Designing a minibinder against the anti-sigma factor antagonist from Pseudonocardiaceae

An arginine in the middle of a surface helix gives this site its character: long and positively charged, it can take a salt bridge at its tip and packing along its length. It belongs to the anti-sigma factor antagonist from Pseudonocardiaceae, the target here, and it has more arginines for neighbors, along with a histidine and patches of greasy side chain. A binder for this surface has to satisfy charge and hydrophobic contact side by side.

Target sequence: MSSHNDSSRPAESLTVTVRVREDGICVVTVAGAVDLLTGPRLQAAVREALLGSSAVSVVDLTDVSFFGSHGVQVLAEAVRVAHRLREPLRLVVDGNRPVIRPIQLTGLDRMLALYHSLDDAIAGTGRIPPGSA
Starting binder, a minibinder of 69 residues: DNEDEEEEYYEAWLYAIRKLIVGNGGAPKEFLRVFKEVIEKNVKEVASNKDLKKEKKDLLKQVKKLLKQ

The arginine is Arg80 of the target. Its helix also presents Ser69, Val72, Gln73, Glu77, Val79, His83 and Arg84. Beside it lies a second stretch with Arg101, Pro102, Leu105, Thr106, Arg110 and Met111. The binder lays two helices here. In the starting design, helix 1 brings Glu6, Tyr9, Ala12, Trp13, Tyr15, Leu20 and Asn24 to the target; helix 2 brings Phe31, Val34, Phe35 and Glu37; Pro28 sits in the loop between them.

Structures and binding effects alike are computed, the effects coming from a structure prediction model's scoring of the interface, and nothing here is measured. Each mutant starts from the running best and replaces it only if predicted to bind better.

Here Asn2Gln, Trp13Leu, Phe35Trp and Asn42Trp are examined together. Binding to the target is predicted to be enhanced by them, and all four are carried forward. In the starting design, the binder's Trp13 packs on the target's Thr106 and its side chain hydrogen-bonds to that residue's backbone, while Phe35 packs on Met111. After the change, Leu13 still packs on Thr106, and Trp35 takes over the hydrogen bond while keeping Met111. Positions 2 and 42 make no steady contact afterward. A plausible reading is that tryptophan suits position 35 because it offers both a broad aromatic face and a polar group, but the four substitutions are not separated.

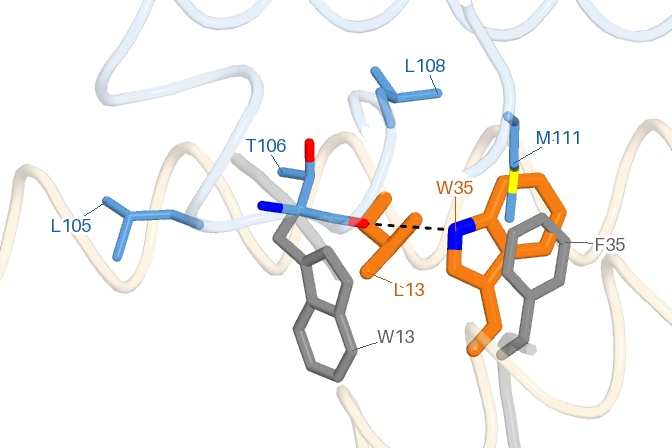
Close-up of Trp13Leu and Phe35Trp, with the old side chains in gray, the new ones in orange and the target's Leu105, Thr106, Leu108 and Met111 in blue. These views use one predicted model apiece and draw its polar contacts as dashes; the discussion ignores those that don't recur across predictions.

The binder bearing Leu20Trp is predicted to engage the target more tightly than the running best does, and the substitution is kept. Residue 20 lies on helix 1, facing the target's central helix. Leu20 packs on Arg80 alone; Trp20 reaches Val79, Arg80 and His83. Elsewhere the binder's Glu6 adds packing on Arg101, and Tyr9 adds packing on Val72. As a single substitution, this one can be credited directly, and the larger aromatic surface is the likely reason.

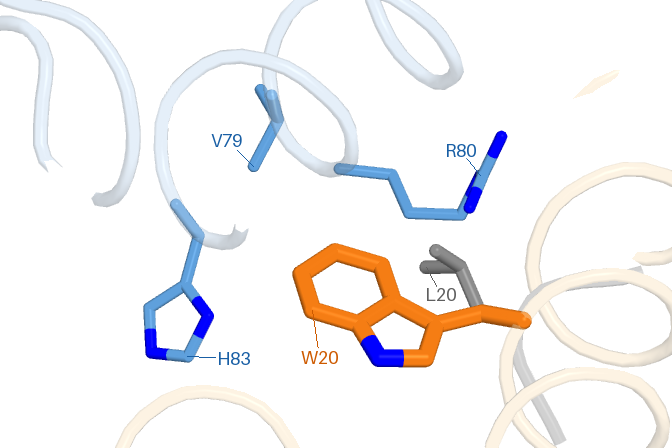
Close-up of Leu20Trp beside the target's Val79, Arg80 and His83.

Probably, Glu6Leu, Tyr10Ala, Asn24Gly and Phe31Arg together leave the binder binding the target far less tightly, so the running best stands. Before the change, Glu6 forms a salt bridge with the target's Arg101 and packs on it and on Leu105. Tyr10 packs on Leu105 and its side chain hydrogen-bonds to that residue's backbone. Asn24 grazes Arg80, and Phe31 fills a patch made by Val79, His83 and Met111. For the mutant, the model finds no placement it trusts, so there are no new contacts to read. Putting a charged arginine against the greasy part of that patch may well hurt, but the loss cannot be assigned to any one of the four.

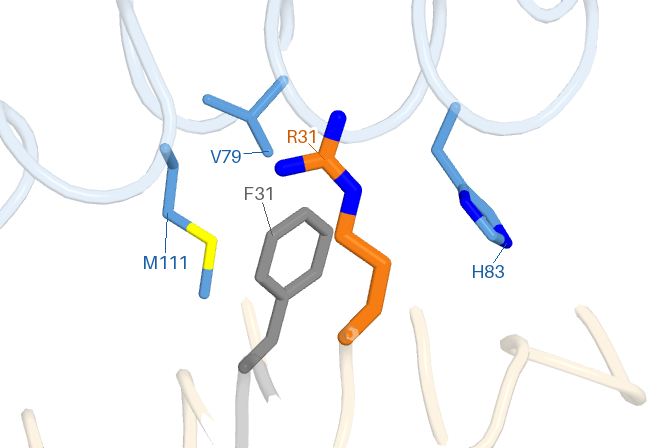
Close-up of Phe31Arg, with the target's Val79, His83 and Met111.

Tagged Ala12Val, Pro28Ser and Glu37Lys, the binder is now predicted to bind the target much less readily, and the running best is retained. Ala12 sits on helix 1 against the target's Ser69, Val72 and Gln73; Pro28, in the loop, packs on His83; Glu37, on helix 2, only grazes Ser132 and Ala133. Again no reliable placement emerges. Valine's extra bulk may crowd the close contact at position 12, though this mutant does not isolate it from the other two substitutions.

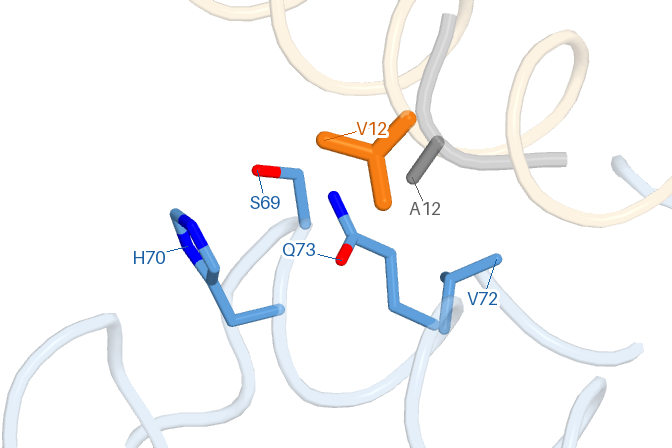
Close-up of Ala12Val, the variant laid onto the earlier design's pose, with the target's Ser69, His70, Val72 and Gln73.

Next to the running best, the Pro28Ala variant is predicted to bind the target far worse, and it is set aside. The binder's Pro28 packs on the target's His83 from the loop joining the two helices. With alanine there, the model again gives no trustworthy placement. The substitution stands alone, so the loss is its own. Alanine offers less surface to the histidine, which is a likely part of the answer, although one lost contact seems a small cause for so large an effect.

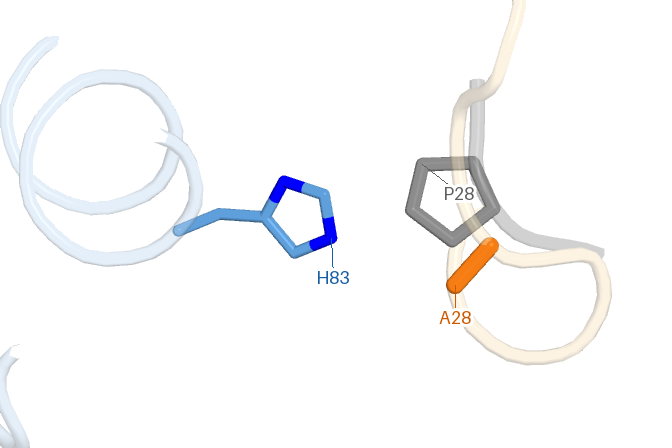
Close-up of Pro28Ala beside the target's His83.

Flagging Glu6Asp: probably tighter than the running best, by the model's estimate, and therefore carried forward. Glu6, near the start of helix 1, has a salt bridge with the target's Arg101 and packs on Arg101 and Leu105. Asp6 keeps the salt bridge and the packing on Leu105 but gives up the packing on Arg101. Meanwhile the binder's Tyr9 gains packing on Leu105. The shorter acid preserves the charge pairing, and the new tyrosine contact may account for some of the gain, but the contacts do not fully explain it.

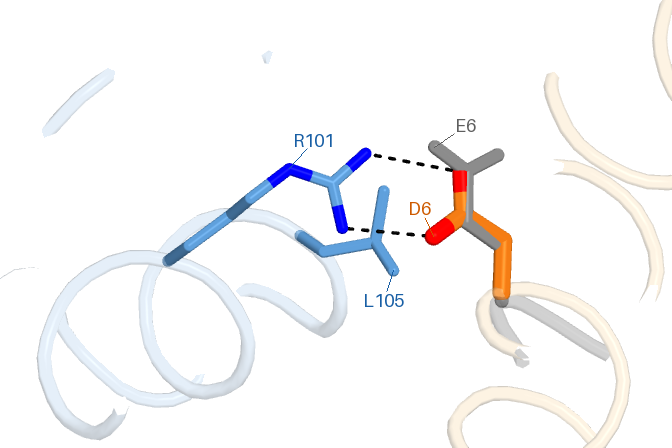
Close-up of Glu6Asp, with the target's Arg101 and Leu105.

Here Gly23Lys, Asn24Asp, Ile39Phe and Lys41Arg are examined as a set. Binding to the target is predicted to be enhanced by them, and all four join the running best. Gly23 has no steady contact, and Asn24 barely reaches Arg80. Now Lys23 forms a salt bridge with the target's Glu77, though it also lies close to the like-charged Arg80. Asp24 forms salt bridges with both Arg80 and Arg84 and packs on Arg84. On helix 2, the side chain of Arg41 hydrogen-bonds to the backbone of Leu105 and Ala133 and packs on Ala133, while Phe39 touches nothing steadily. An acid facing two arginines is the most natural explanation, but the credit remains shared.

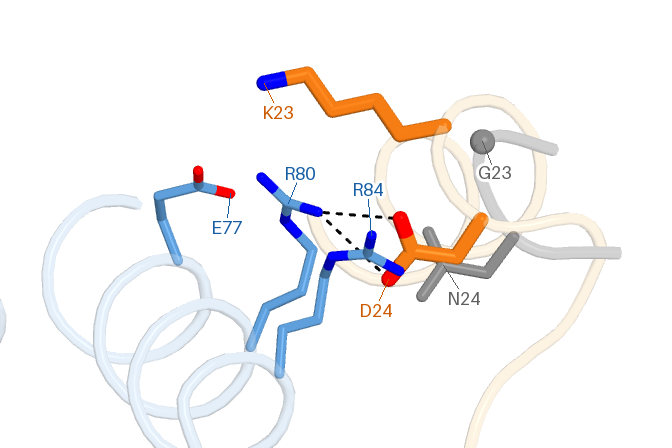
Close-up of Asn24Asp and Gly23Lys, with the target's Glu77, Arg80 and Arg84.

The binder bearing Arg33Glu, Val34Ile and Val38Thr is predicted to engage the target more tightly than the running best does, and it becomes the new reference. All three positions are on helix 2. Residue 33 has no steady target contact before or after. Val34 packs on Gly107, Arg110 and Met111; Ile34 keeps the last two and loses the glycine. Thr38 packs on the target's Thr106 just as Val38 does. Elsewhere, the side chain of Tyr10 regains its hydrogen bond to the backbone of Leu105, and Asp24 adds packing on Arg80. The direct changes are modest, and the contacts do not show which substitution matters.

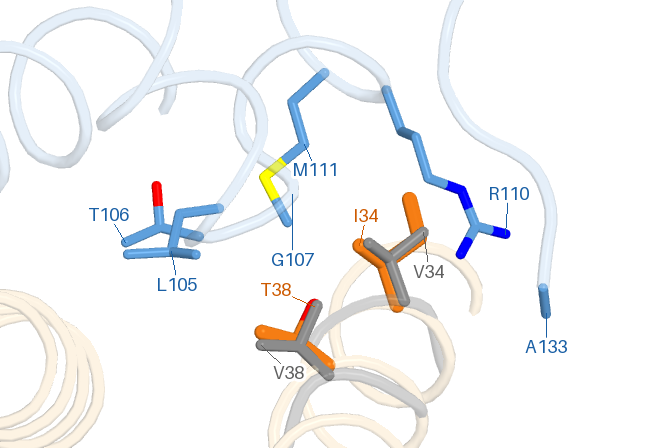
Close-up of Val34Ile and Val38Thr, with the target's Leu105, Thr106, Gly107, Arg110, Met111 and Ala133.

Probably, Pro28Ala, now placed in this improved background, leaves the binder binding the target far less tightly, and it is not carried forward. This time a placement can be read: Ala28 has no steady contact, so the packing on the target's His83 is gone. Farther along, the binder's Leu13 loses Val72, and Asp24 loses its packing on Arg80 and Arg84. The smaller side chain again seems unable to hold the histidine, and the neighboring losses suggest that the effect spreads beyond the loop.

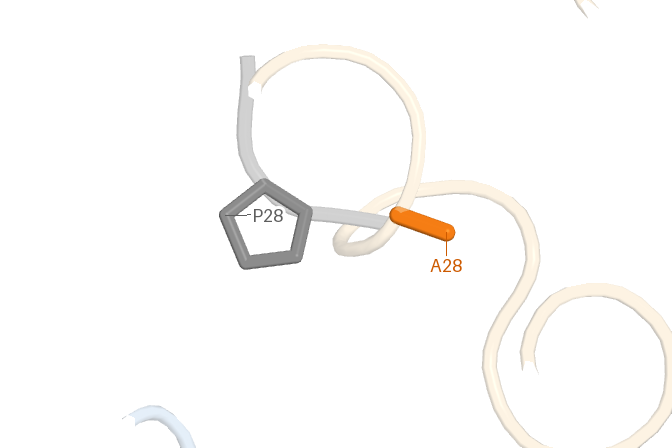
Close-up of Pro28Ala, the old binder laid onto the new pose, with no target residue close enough to be drawn.

Tagged Tyr10Arg, Ala12Gly and Lys56Ile, the binder is now predicted to bind the target more readily, and the three substitutions are kept. Tyr10 gives up its packing on the target's Leu105 and its hydrogen bond to that backbone; Arg10 only grazes the leucine. Gly12 touches Ser69, Val72 and Gln73 more lightly than Ala12 does, and residue 56, on helix 3, is away from the target throughout. Binder residues Trp20 and Trp42 gain packing on Met111 and Thr106 respectively, while Thr38 loses Thr106 and Arg41 loses its bond to the Leu105 backbone. The added tryptophan contacts may help, but the contacts as a whole do not settle why this mutant improves.

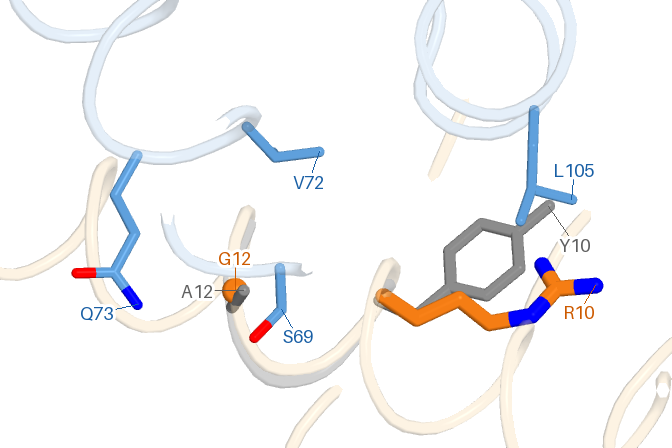
Close-up of Ala12Gly and Tyr10Arg, with the target's Ser69, Val72, Gln73 and Leu105.

Next to the running best, the variant with Gln2Gly, Tyr9Trp, Gly12Thr and Phe31Leu is predicted to bind the target far worse, and it is dropped. Gln2 packs on the target's Arg101; Gly2 does not. The side chain of Tyr9 hydrogen-bonds to the backbone of Phe67 and packs on Gly68, Ser69, Pro102 and Leu105; Trp9 loses that bond and Ser69. Thr12 packs on Ser69, and Leu31 holds Met111 but not Val79 or His83. The whole binder shifts: Leu13 gains Pro102 and Leu105, and Ala16 gains Ser69, but Tyr15 loses Gln73 and Trp20 loses Val79 and Met111. Leucine's smaller, non-aromatic surface may contribute at position 31, but no single substitution can be blamed.

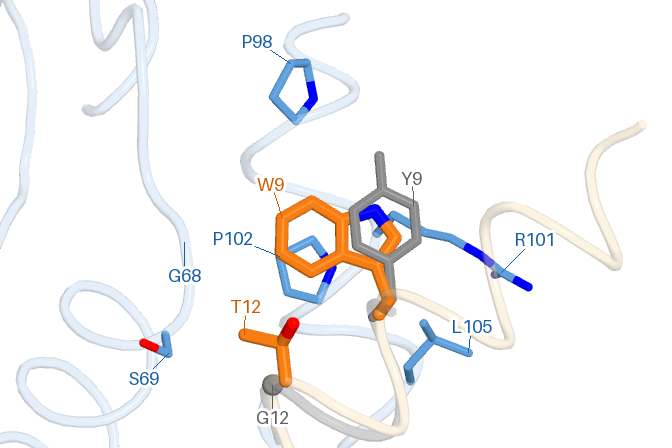
Close-up of Tyr9Trp and Gly12Thr, the old binder laid onto the new pose, with the target's Gly68, Ser69, Pro98, Arg101, Pro102 and Leu105.

Flagging Tyr9Phe, Phe31Val and Trp35Leu: probably much looser than the running best, according to the model, which leaves the reference unchanged. Phe9 keeps Pro102 and Leu105 but loses the hydrogen bond to the target's Phe67 backbone and the packing on Gly68 and Ser69. Val31 retains only Val79, and Leu35 no longer holds Met111. Ile34 gains Gly107, and Thr38 gains packing on Thr106 and a side-chain hydrogen bond to its backbone. Against that, Gln2 loses Arg101, Tyr15 loses Gln73 and Trp20 loses Val79. Phenylalanine lacks tyrosine's hydroxyl, which fits the lost bond, but the three substitutions share the blame.

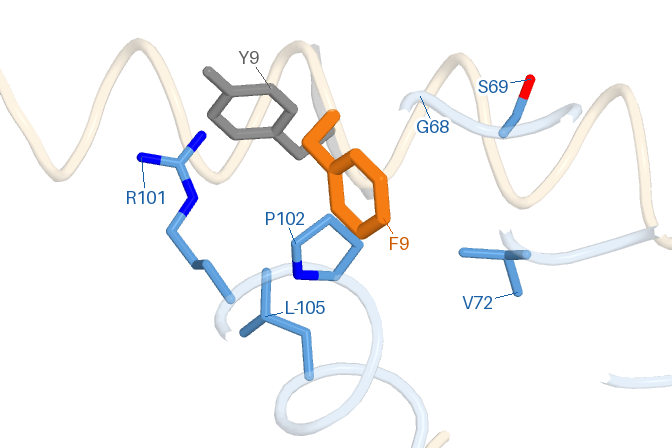
Close-up of Tyr9Phe, the old binder laid onto the new pose, with the target's Gly68, Ser69, Val72, Arg101, Pro102 and Leu105.

Here Glu8Arg, Gly12Ser, Pro28Phe and Glu30Arg are examined. Binding to the target is predicted to be diminished by them, plainly though not drastically, and none is kept. Ser12 looks attractive by itself: its side chain hydrogen-bonds to Ser69, including the backbone, and to Gln73, and it packs on Ser69, Val72 and Gln73. Phe28 still packs on His83. Arg8 merely grazes Ser69, and Arg30 grazes Arg110 where Glu30 grazed His83. Meanwhile Trp20 loses Met111, and Lys23 and Asp24 lose packing on Arg80. Two new positive charges near an arginine-rich surface may be unwelcome; in any case, new hydrogen bonds do not rescue the set.

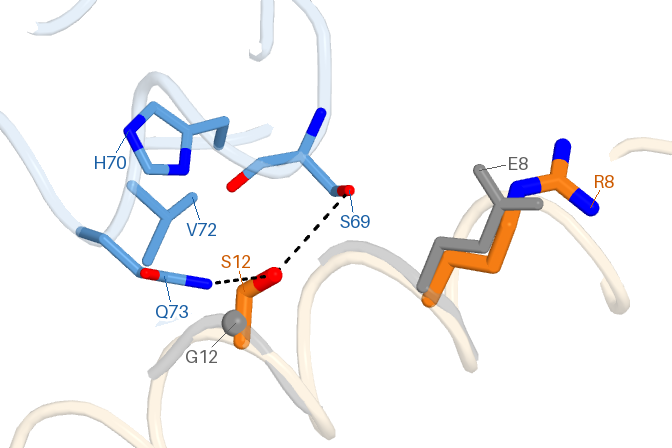
Close-up of Gly12Ser and Glu8Arg, with the target's Ser69, His70, Val72 and Gln73.

The binder bearing Lys23Arg, Pro28Lys and Glu37Gln is predicted to engage the target about as tightly as the running best does, so it does not displace it. Arg23 repeats what Lys23 does: a salt bridge with the target's Glu77 and packing on Arg80, despite the like charge. Lys28 still packs on His83. Gln37 exchanges the salt bridge with Arg110 for a hydrogen bond. Leu13 also gains Leu108. The near tie fits the way each new side chain keeps its predecessor's main partner.

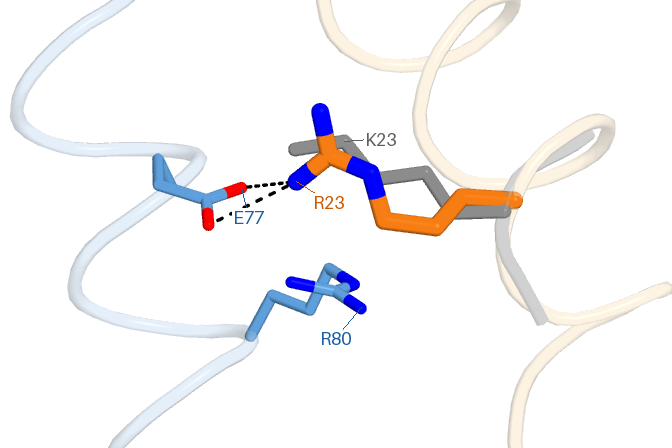
Close-up of Lys23Arg, with the target's Glu77 and Arg80.

Probably, Lys23Asp leaves the binder binding the target just as tightly, and the running best is kept. The salt bridge with the target's Glu77 disappears, as does the packing on Arg80, which Asp23 only grazes. Removing a positive charge from beside Arg80 may offset the lost bridge. Since this substitution stands alone, it shows that the Glu77 pairing is not essential in the model.

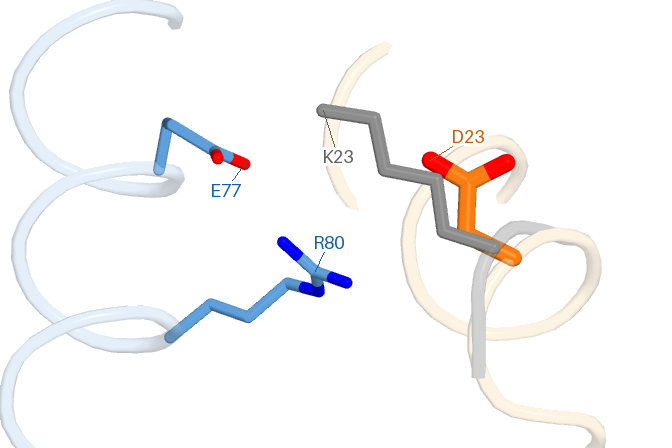
Close-up of Lys23Asp, with the target's Glu77 and Arg80.

Tagged Asp6Asn, the binder is now predicted to bind the target much as before, and the substitution is not carried forward. Asn6 replaces the salt bridge to the target's Arg101 with a hydrogen bond and still packs on Leu105. The binder's Glu5 now forms a salt bridge with Arg101, which may make up for the charge lost next door.

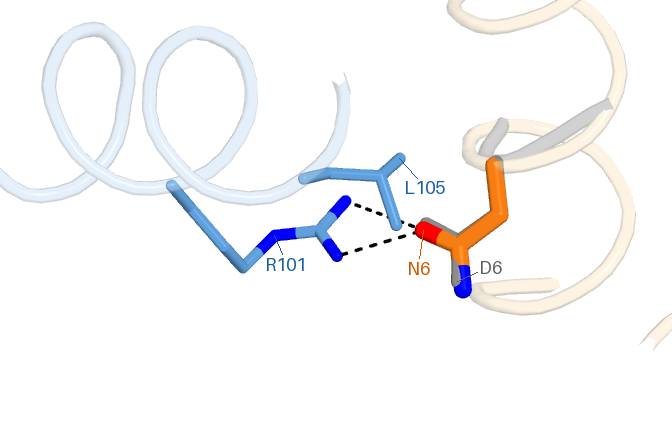
Close-up of Asp6Asn, with the target's Arg101 and Leu105.

The overall best is therefore the mutant that brought in Tyr10Arg, Ala12Gly and Lys56Ile, on top of everything kept before it. It is predicted to bind far better than the starting design, with a confidently modelled interface.

Final binder: DQEDEDEEYREGLLYAIRKWIVKDGGAPKEFLEIWKETFERWVKEVASNKDLKKEIKDLLKQVKKLLKQ

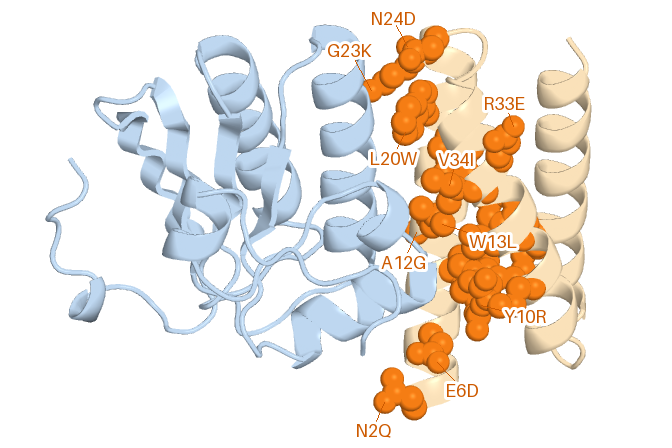
The whole final complex, with the target in pale blue, the binder in pale orange and the side chains that differ from the start as orange spheres.

What this target wants, as far as the predictions go, is an aromatic and hydrophobic core edged with acids. The clearest single lesson is at position 20, where tryptophan outdoes leucine by spreading over the central helix around Arg80. The predictions also favor tyrosine at 9, phenylalanine at 31 and tryptophan at 35, which together cover the ground from Phe67 to Met111. Every mutant that replaces Tyr9 or Phe31 fares far worse, but always in company, so their separate weights are unknown.

At the loop, the predictions favor a side chain at 28 with enough reach to hold His83. Alanine fails there twice on its own; lysine is tolerated alongside other changes, so proline is not strictly required. At position 12 they lean toward a very small residue, since glycine arrives in an improved set and the larger replacements all appear in weaker ones.

For charge, they favor an acid at 24 facing Arg80 and Arg84, and a polar partner for Arg101 at 6, where aspartate improves on glutamate and asparagine does about as well as aspartate. At 37, glutamate or glutamine can meet Arg110. Position 23 is forgiving: lysine and aspartate are nearly equal. The things to avoid are shrinking residue 28 to alanine, placing a positive charge at 31, and trusting a new hydrogen bond to make up for weakened packing elsewhere.